# A nanobody against a VRR-NUC domain, substitution by substitution

One phenylalanine, on a helix near the target's C-terminus, lay within reach of every CDR of the starting nanobody. The target was a VRR-NUC domain-containing protein from metagenomes, possibly a single domain of a longer chain. Every structure and binding effect described here came from computational prediction, not from laboratory testing.

The target sequence: MKRKDRFKIRITENNVKRLVKDYLDIKGYFHFPITQGLGAYKGIPDRIAVKNGKTIYIEVKKPGGKQSEHQIKFQVDLERAGGEYILITCFEDLINKII

The starting nanobody: QVQLVESGGGLVQPGGSLRLSCAASRSITGSTVVGWYRQAPGKERESVASHGFKGLRLYADSVKGRFTISRDNAKNTVYLQMNSLKPEDTAVYYCTTLDVLTMEQSWGQGTQVTVSS

This is the structural model for those sequences.
Amino acid sequence: MKRKDRFKIRITENNVKRLVKDYLDIKGYFHFPITQGLGAYKGIPDRIAVKNGKTIYIEVKKPGGKQSEHQIKFQVDLERAGGEYILITCFEDLINKII
Amino acid sequence: QVQLVESGGGLVQPGGSLRLSCAASRSITGSTVVGWYRQAPGKERESVASHGFKGLRLYADSVKGRFTISRDNAKNTVYLQMNSLKPEDTAVYYCTTLDVLTMEQSWGQGTQVTVSS
Repeated sequence: MKRKDRFKIRITENNVKRLVKDYLDIKGYFHFPITQGLGAYKGIPDRIAVKNGKTIYIEVKKPGGKQSEHQIKFQVDLERAGGEYILITCFEDLINKII
Repeated sequence: QVQLVESGGGLVQPGGSLRLSCAASRSITGSTVVGWYRQAPGKERESVASHGFKGLRLYADSVKGRFTISRDNAKNTVYLQMNSLKPEDTAVYYCTTLDVLTMEQSWGQGTQVTVSS
């Protein structure tokens, strides 16, 4: 029987953000948070990470969390333009989606 | 391949304490995530606690404030301090490790914890 959630725990969104930050550091990404300010694009994700010439846009939610309508639209628009958007809600998402 | 051996389980009264140990056959490093899972009879295996790369510790709501995960990388050992034990904590407890640079994962065989009057 396959195990689905080896490290999955009920955790806060800030816990997941810290897991993402630490994981990206270990995996050797250049990454930084996106801080919303004057004129910020609606639905902009939490973090950008770059490695080997590839840029990914990372949205973080707690387990079971949902994207807002603006975040969904951002993802659709980004992906239509050829960008890579990744939603992370738990540690399993990290190891499966961010190599 | 890392081999993991749990110890420290046993029978304890409600309100008691146990400390589980998990000895790893090879180095636990800064790229290693460690954790404890448990499985009660007839139930799905559930995550209990995890210890991330830079000291982030996460706990299931049911054990928060009562259980503490720790690790000693020099001794290749992971610990779970279990205080204020309740009958619902009765389960087989498994140690697990994952090295995110190699993607090598290991599981222990488990140690029984029984909390009963």

We will number residues sequentially along each chain, without an antibody numbering scheme. That phenylalanine was the target's F91, with I95 a helical turn away. Another helix supplied L19, Y23 and I26 among charged neighbours, and the N-terminal stretch offered R6, F7, I9 and I11. Each variant was built on the best design so far, which we will call the reference, and was compared with it.

## L58W/Q105D

We begin with a pair of substitutions in the binder. L58, in CDR2, rested against the target's I11 and N15, while Q105, in CDR3, only grazed R6 and F7.

Owing to L58W/Q105D, the complex was predicted to weaken. No reliable pose emerged. Tryptophan may have been too bulky beside I11, or the new charge may have been unwelcome, but the two effects could not be separated.

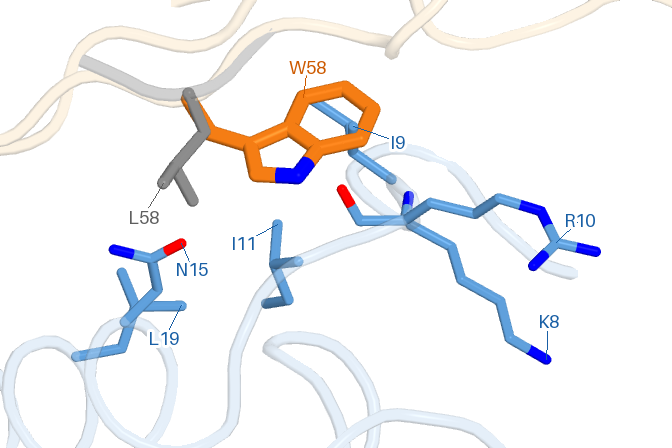
L58W, laid onto the reference pose, is shown near target I9, I11 and N15, with the old side chain gray, the new one orange and target residues blue. These views use one predicted model apiece and draw its polar contacts as dashes; some don't hold up in repeat predictions, and the text doesn't count them.

## F53S

The binder's F53, in CDR2, nestled among the target's D22, Y23, I26 and F91.

Applied to this binder, F53S was predicted to be highly detrimental to binding, and the nanobody could no longer be placed with confidence. A small, polar serine probably left bare the largely hydrophobic surface that the ring had covered across two helices.

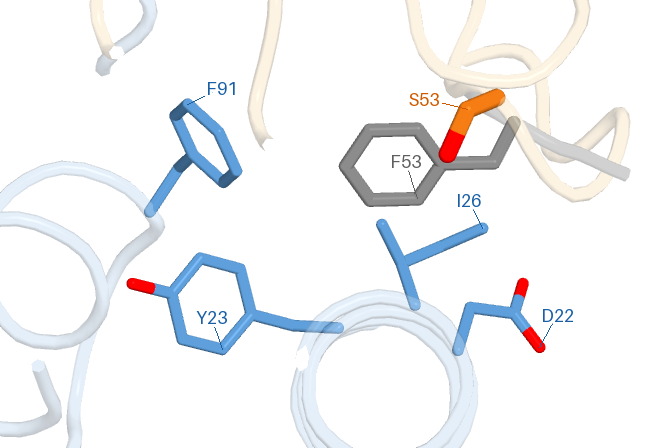
F53S is laid onto the reference pose beside target D22, Y23, I26 and F91.

## L98W

Over in CDR3, the binder's L98 lay against the target's F7, F91 and I95.

L98W yielded a binder expected to grip the target less firmly than the reference did. Its pose was uncertain, so we can only infer the cause. The surroundings were hydrophobic, but tryptophan's fused rings may have needed more room than they offered.

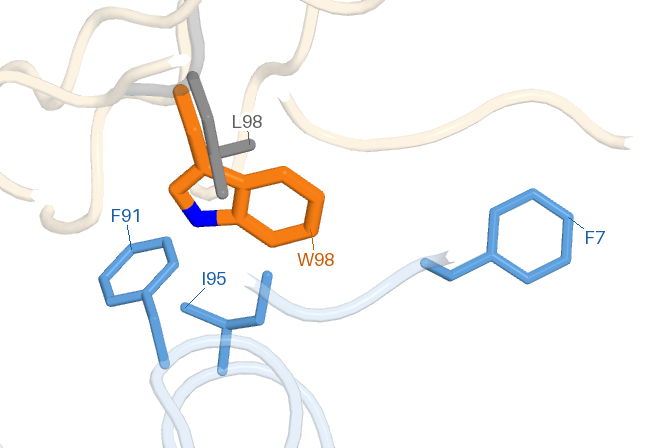
L98W is shown with target F7, F91 and I95.

## V33I

The binder's V33, in CDR1, touched the target's F7 and F91.

With V33I, the modelled complex stayed about as stable as before. Isoleucine kept the contact with F91 but not with F7. Both side chains are branched and nonpolar, and the extra carbon apparently brought no net gain. The starting design remained the reference.

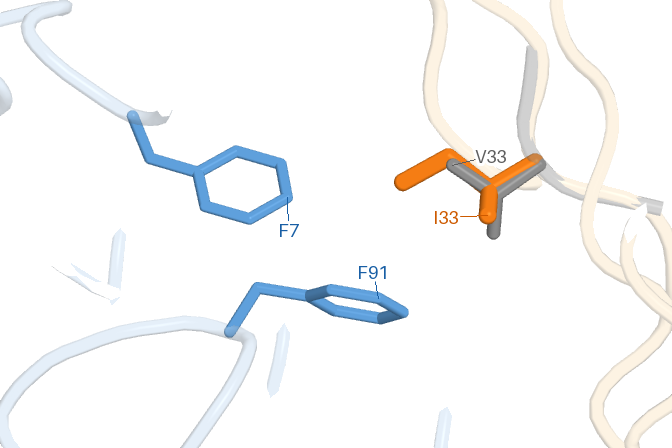
V33I is shown with target F7 and F91.

## F53K

Back in CDR2, lysine replaced the binder's F53, the ring set against the target's D22, Y23, I26 and F91.

For this binder, F53K was predicted to be severely detrimental, and it left no trustworthy pose. Lysine could in principle have paired with D22, but a flexible, charged chain was probably a poor replacement for a flat hydrophobic face.

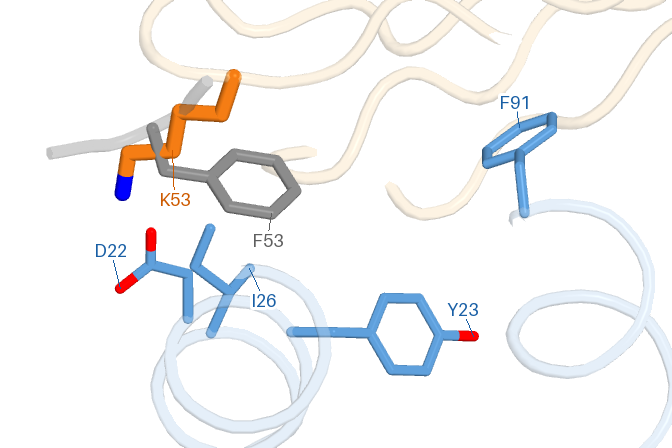
F53K is shown with target D22, Y23, I26 and F91.

## G30H/L98P

The binder's G30, in CDR1, just brushed the target's I26, while L98 sat against F7, F91 and I95.

G30H/L98P gave a binder with a far looser predicted grip than the reference and no dependable pose. Proline has a shorter reach than leucine and restricts the backbone, so it may have distorted CDR3, although the histidine could also have contributed.

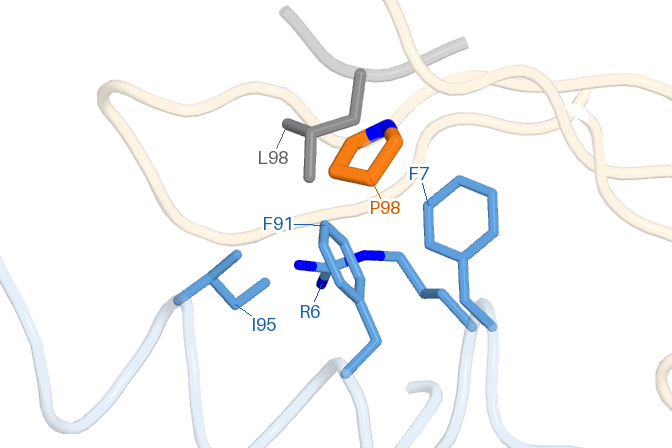
L98P is laid onto the reference pose near target R6, F7, F91 and I95.

## L98F

Next, phenylalanine replaced the binder's L98, the neighbour of target F7, F91 and I95.

Owing to L98F, the complex was predicted to strengthen, and this variant became the reference. F98 packed against F91 and I95 and gave up F7, while the binder's V100 gained a contact with F91. A single aromatic ring plausibly filled this space better than leucine without demanding as much room as tryptophan.

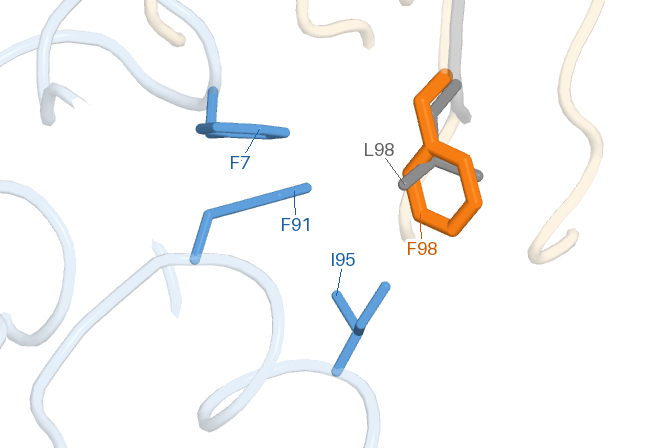
L98F is shown with target F7, F91 and I95.

## F53R/F98Y

Here both of those binder phenylalanines changed. F53 had touched the target's D22, Y23, I26 and F91, and F98 had touched F91 and I95.

Applied to the new reference, F53R/F98Y was predicted to be very harmful to binding, and no convincing pose remained. Losing the ring at 53 fitted the serine and lysine results and could have been enough by itself. We therefore learned little about tyrosine at 98.

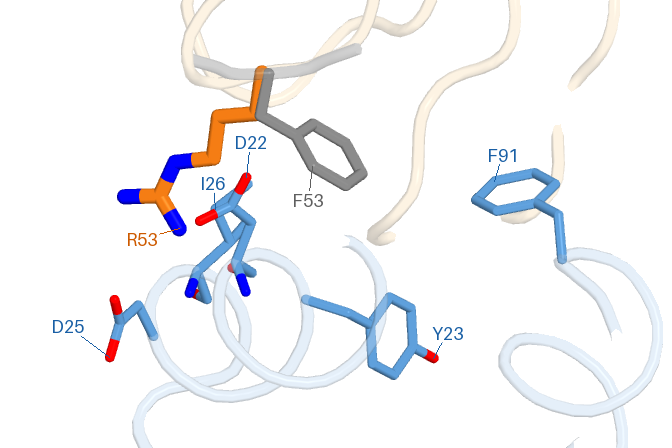
F53R is laid onto the reference pose near target D22, Y23, D25, I26 and F91.

## S31K/F98V

The binder's S31, in CDR1, made only glancing contact with the target's I26, whereas F98 leaned on F91 and I95.

S31K/F98V yielded a binder expected to hold the target much less firmly, and its position was unresolved. Valine was probably too short to cover the surface that phenylalanine had reached, though a lysine near I26 may have added its own cost.

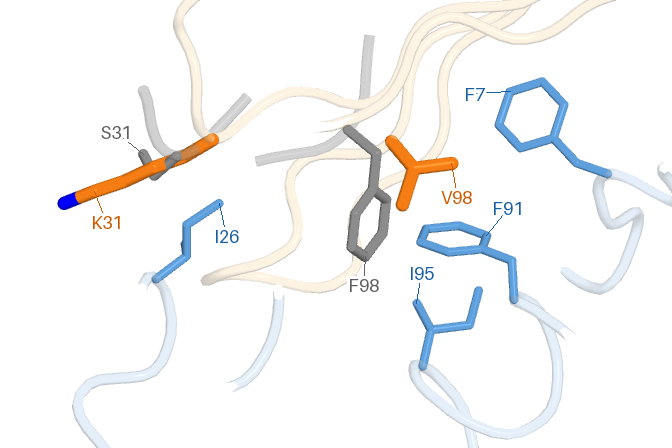
S31K/F98V is shown with target F7, I26, F91 and I95.

## L56F

In CDR2, the binder's L56 lay along the target's R18 and L19.

With L56F, the predicted strength of the complex was essentially unchanged. Phenylalanine met the same residues, suggesting that this spot had room for a ring but little more to offer one. The reference kept its leucine.

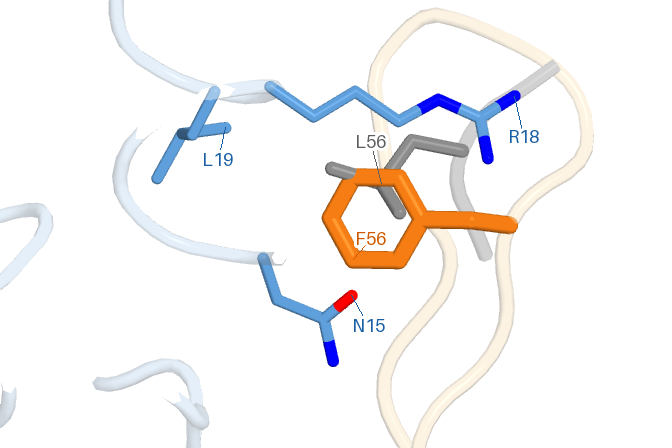
L56F is shown with target N15, R18 and L19.

## G30R/G52Y

Now two binder glycines acquired side chains. G30 had skimmed the target's I26, and G52, in CDR2, had no consistent contact with the target.

For this binder, G30R/G52Y was predicted to be highly beneficial, and both substitutions were carried into a new reference. Y52 packed against the target's L19 and F91, R30 still only skimmed I26, and the binder's L58 lost its contact with N15. The contacts pointed to tyrosine filling an empty hydrophobic space between the helices, but this variant alone could not assign the credit.

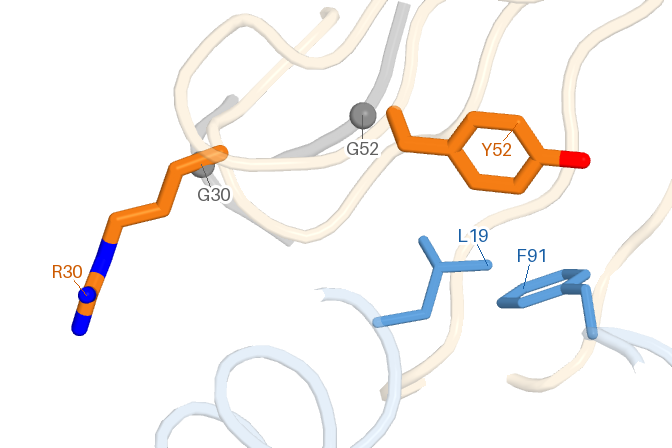
G30R/G52Y is shown with target L19 and F91.

## S31T/V100M

The binder's S31 lay at the fringe of the target's I26. V100, in CDR3, packed against Y23, I26 and F91, and its backbone formed a hydrogen bond with K27.

S31T/V100M produced a binder with a far weaker computed grip than the reference. T31 settled against I26, and M100 kept Y23 and I26, but the F91 contact and the K27 hydrogen bond disappeared. The binder's L101 also came away from I26. The longer methionine may have displaced the loop, although threonine's share remained unknown.

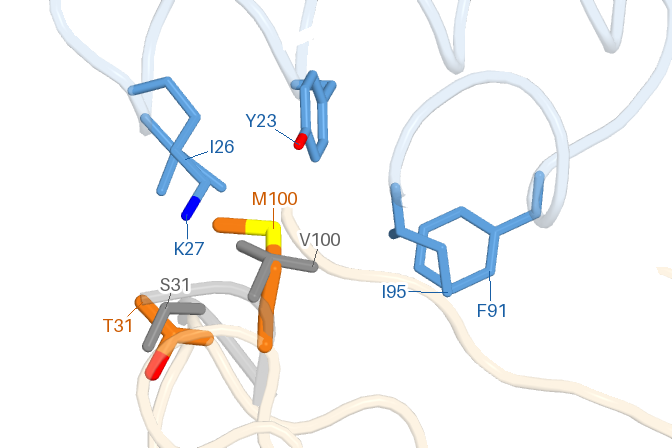
S31T/V100M is shown with target Y23, I26, K27, F91 and I95.

## V34A

The binder's V34, in CDR1, had no lasting contact with the target.

After V34A, the complex was predicted to hold about as well as before. Alanine made no steady contact either. Elsewhere, the binder's K54 lost a salt bridge to the target's D22, which suggested that this pairing was dispensable. The reference retained V34.

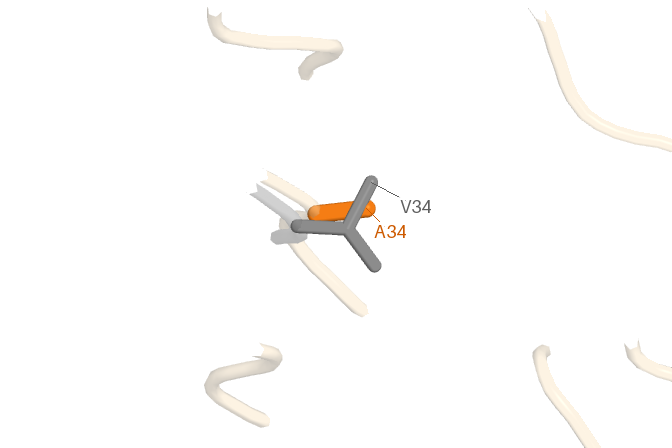
V34A is shown with no target residue close enough to draw.

## R30K

We return to the binder's R30, which made only a marginal contact with the target's I26.

Applied to the reference, R30K was predicted to be neutral for binding and was not adopted. Lysine stayed just as peripheral, so arginine's guanidinium group seemed unnecessary. Both residues are positive, however, which left the role of charge open.

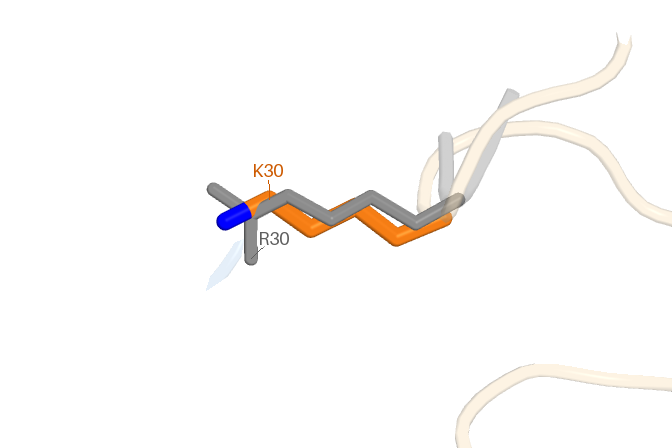
R30K is shown with no target residue near enough to appear.

## R30S

Serine then replaced the same binder R30, on the outskirts of the target's I26.

R30S yielded a binder expected to grip about as firmly as the reference, which kept its arginine. Serine likewise only brushed I26. Neither length nor charge appeared to matter here, supporting the inference that Y52 had supplied most of the earlier gain.

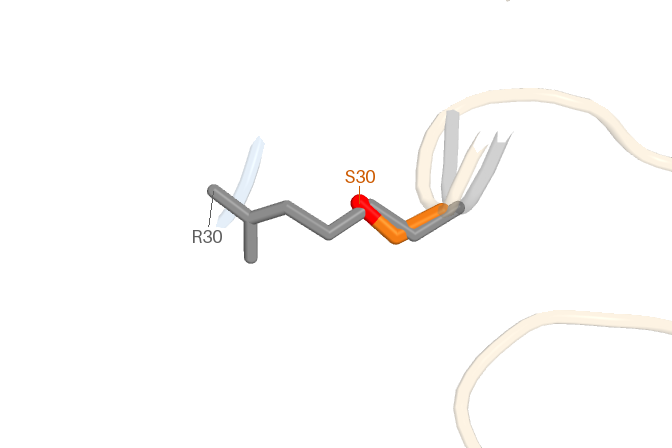
R30S is shown without target residues, as none lay close enough.

## Y52H/Y59V

Two tyrosines changed in the binder's CDR2. Y52 had packed against the target's L19 and F91, while Y59 had lightly touched I9 and R10.

Owing to Y52H/Y59V, the modelled complex weakened, and the reference stood. H52 still reached L19 and F91, and V59 grazed only I9, so the contacts alone explained little. The smaller, more polar histidine may have covered the hydrophobic surface less well, but an effect of V59 could not be excluded.

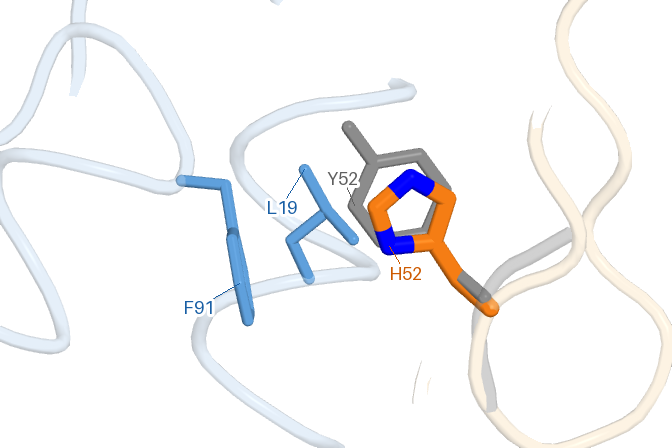
Y52H is shown with target L19 and F91.

## The resulting design

The overall best design carried G30R/G52Y/L98F. It had a confidently modelled interface and was predicted to bind far better than the starting nanobody.

Its sequence: QVQLVESGGGLVQPGGSLRLSCAASRSITRSTVVGWYRQAPGKERESVASHYFKGLRLYADSVKGRFTISRDNAKNTVYLQMNSLKPEDTAVYYCTTFDVLTMEQSWGQGTQVTVSS

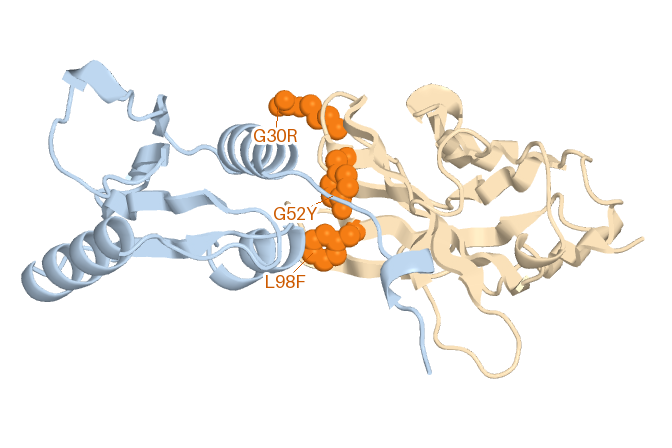
The whole final complex is shown with the target pale blue, the binder pale orange and the side chains that differ from the start as orange spheres.

## What this target wanted from a binder

That brings us back to the target's F91. The predictions favored surrounding it with hydrophobic binder side chains of well-matched size: Y52 reaching across to L19, F53 to Y23 and I26, and F98 to I95. Compact V100 also met F91 while its backbone bonded to K27, and position 33 accepted valine or isoleucine.

Farther out, binder position 56 took leucine or phenylalanine against the target's R18 and L19, and position 30 accepted arginine, lysine or serine. The binder's K54 formed salt bridges with the target's D22 and D25, and its D61 with R10, although neither binder residue was varied.

The predictions argued most clearly against a small polar or positively charged residue at 53, and against tryptophan at 98. Proline or valine at 98, methionine at 100, histidine at 52 and tryptophan at 58 also called for caution, though each was tried only alongside another substitution. Above all, they favored filling the space around F91 with single aromatic rings while preserving the packing already there.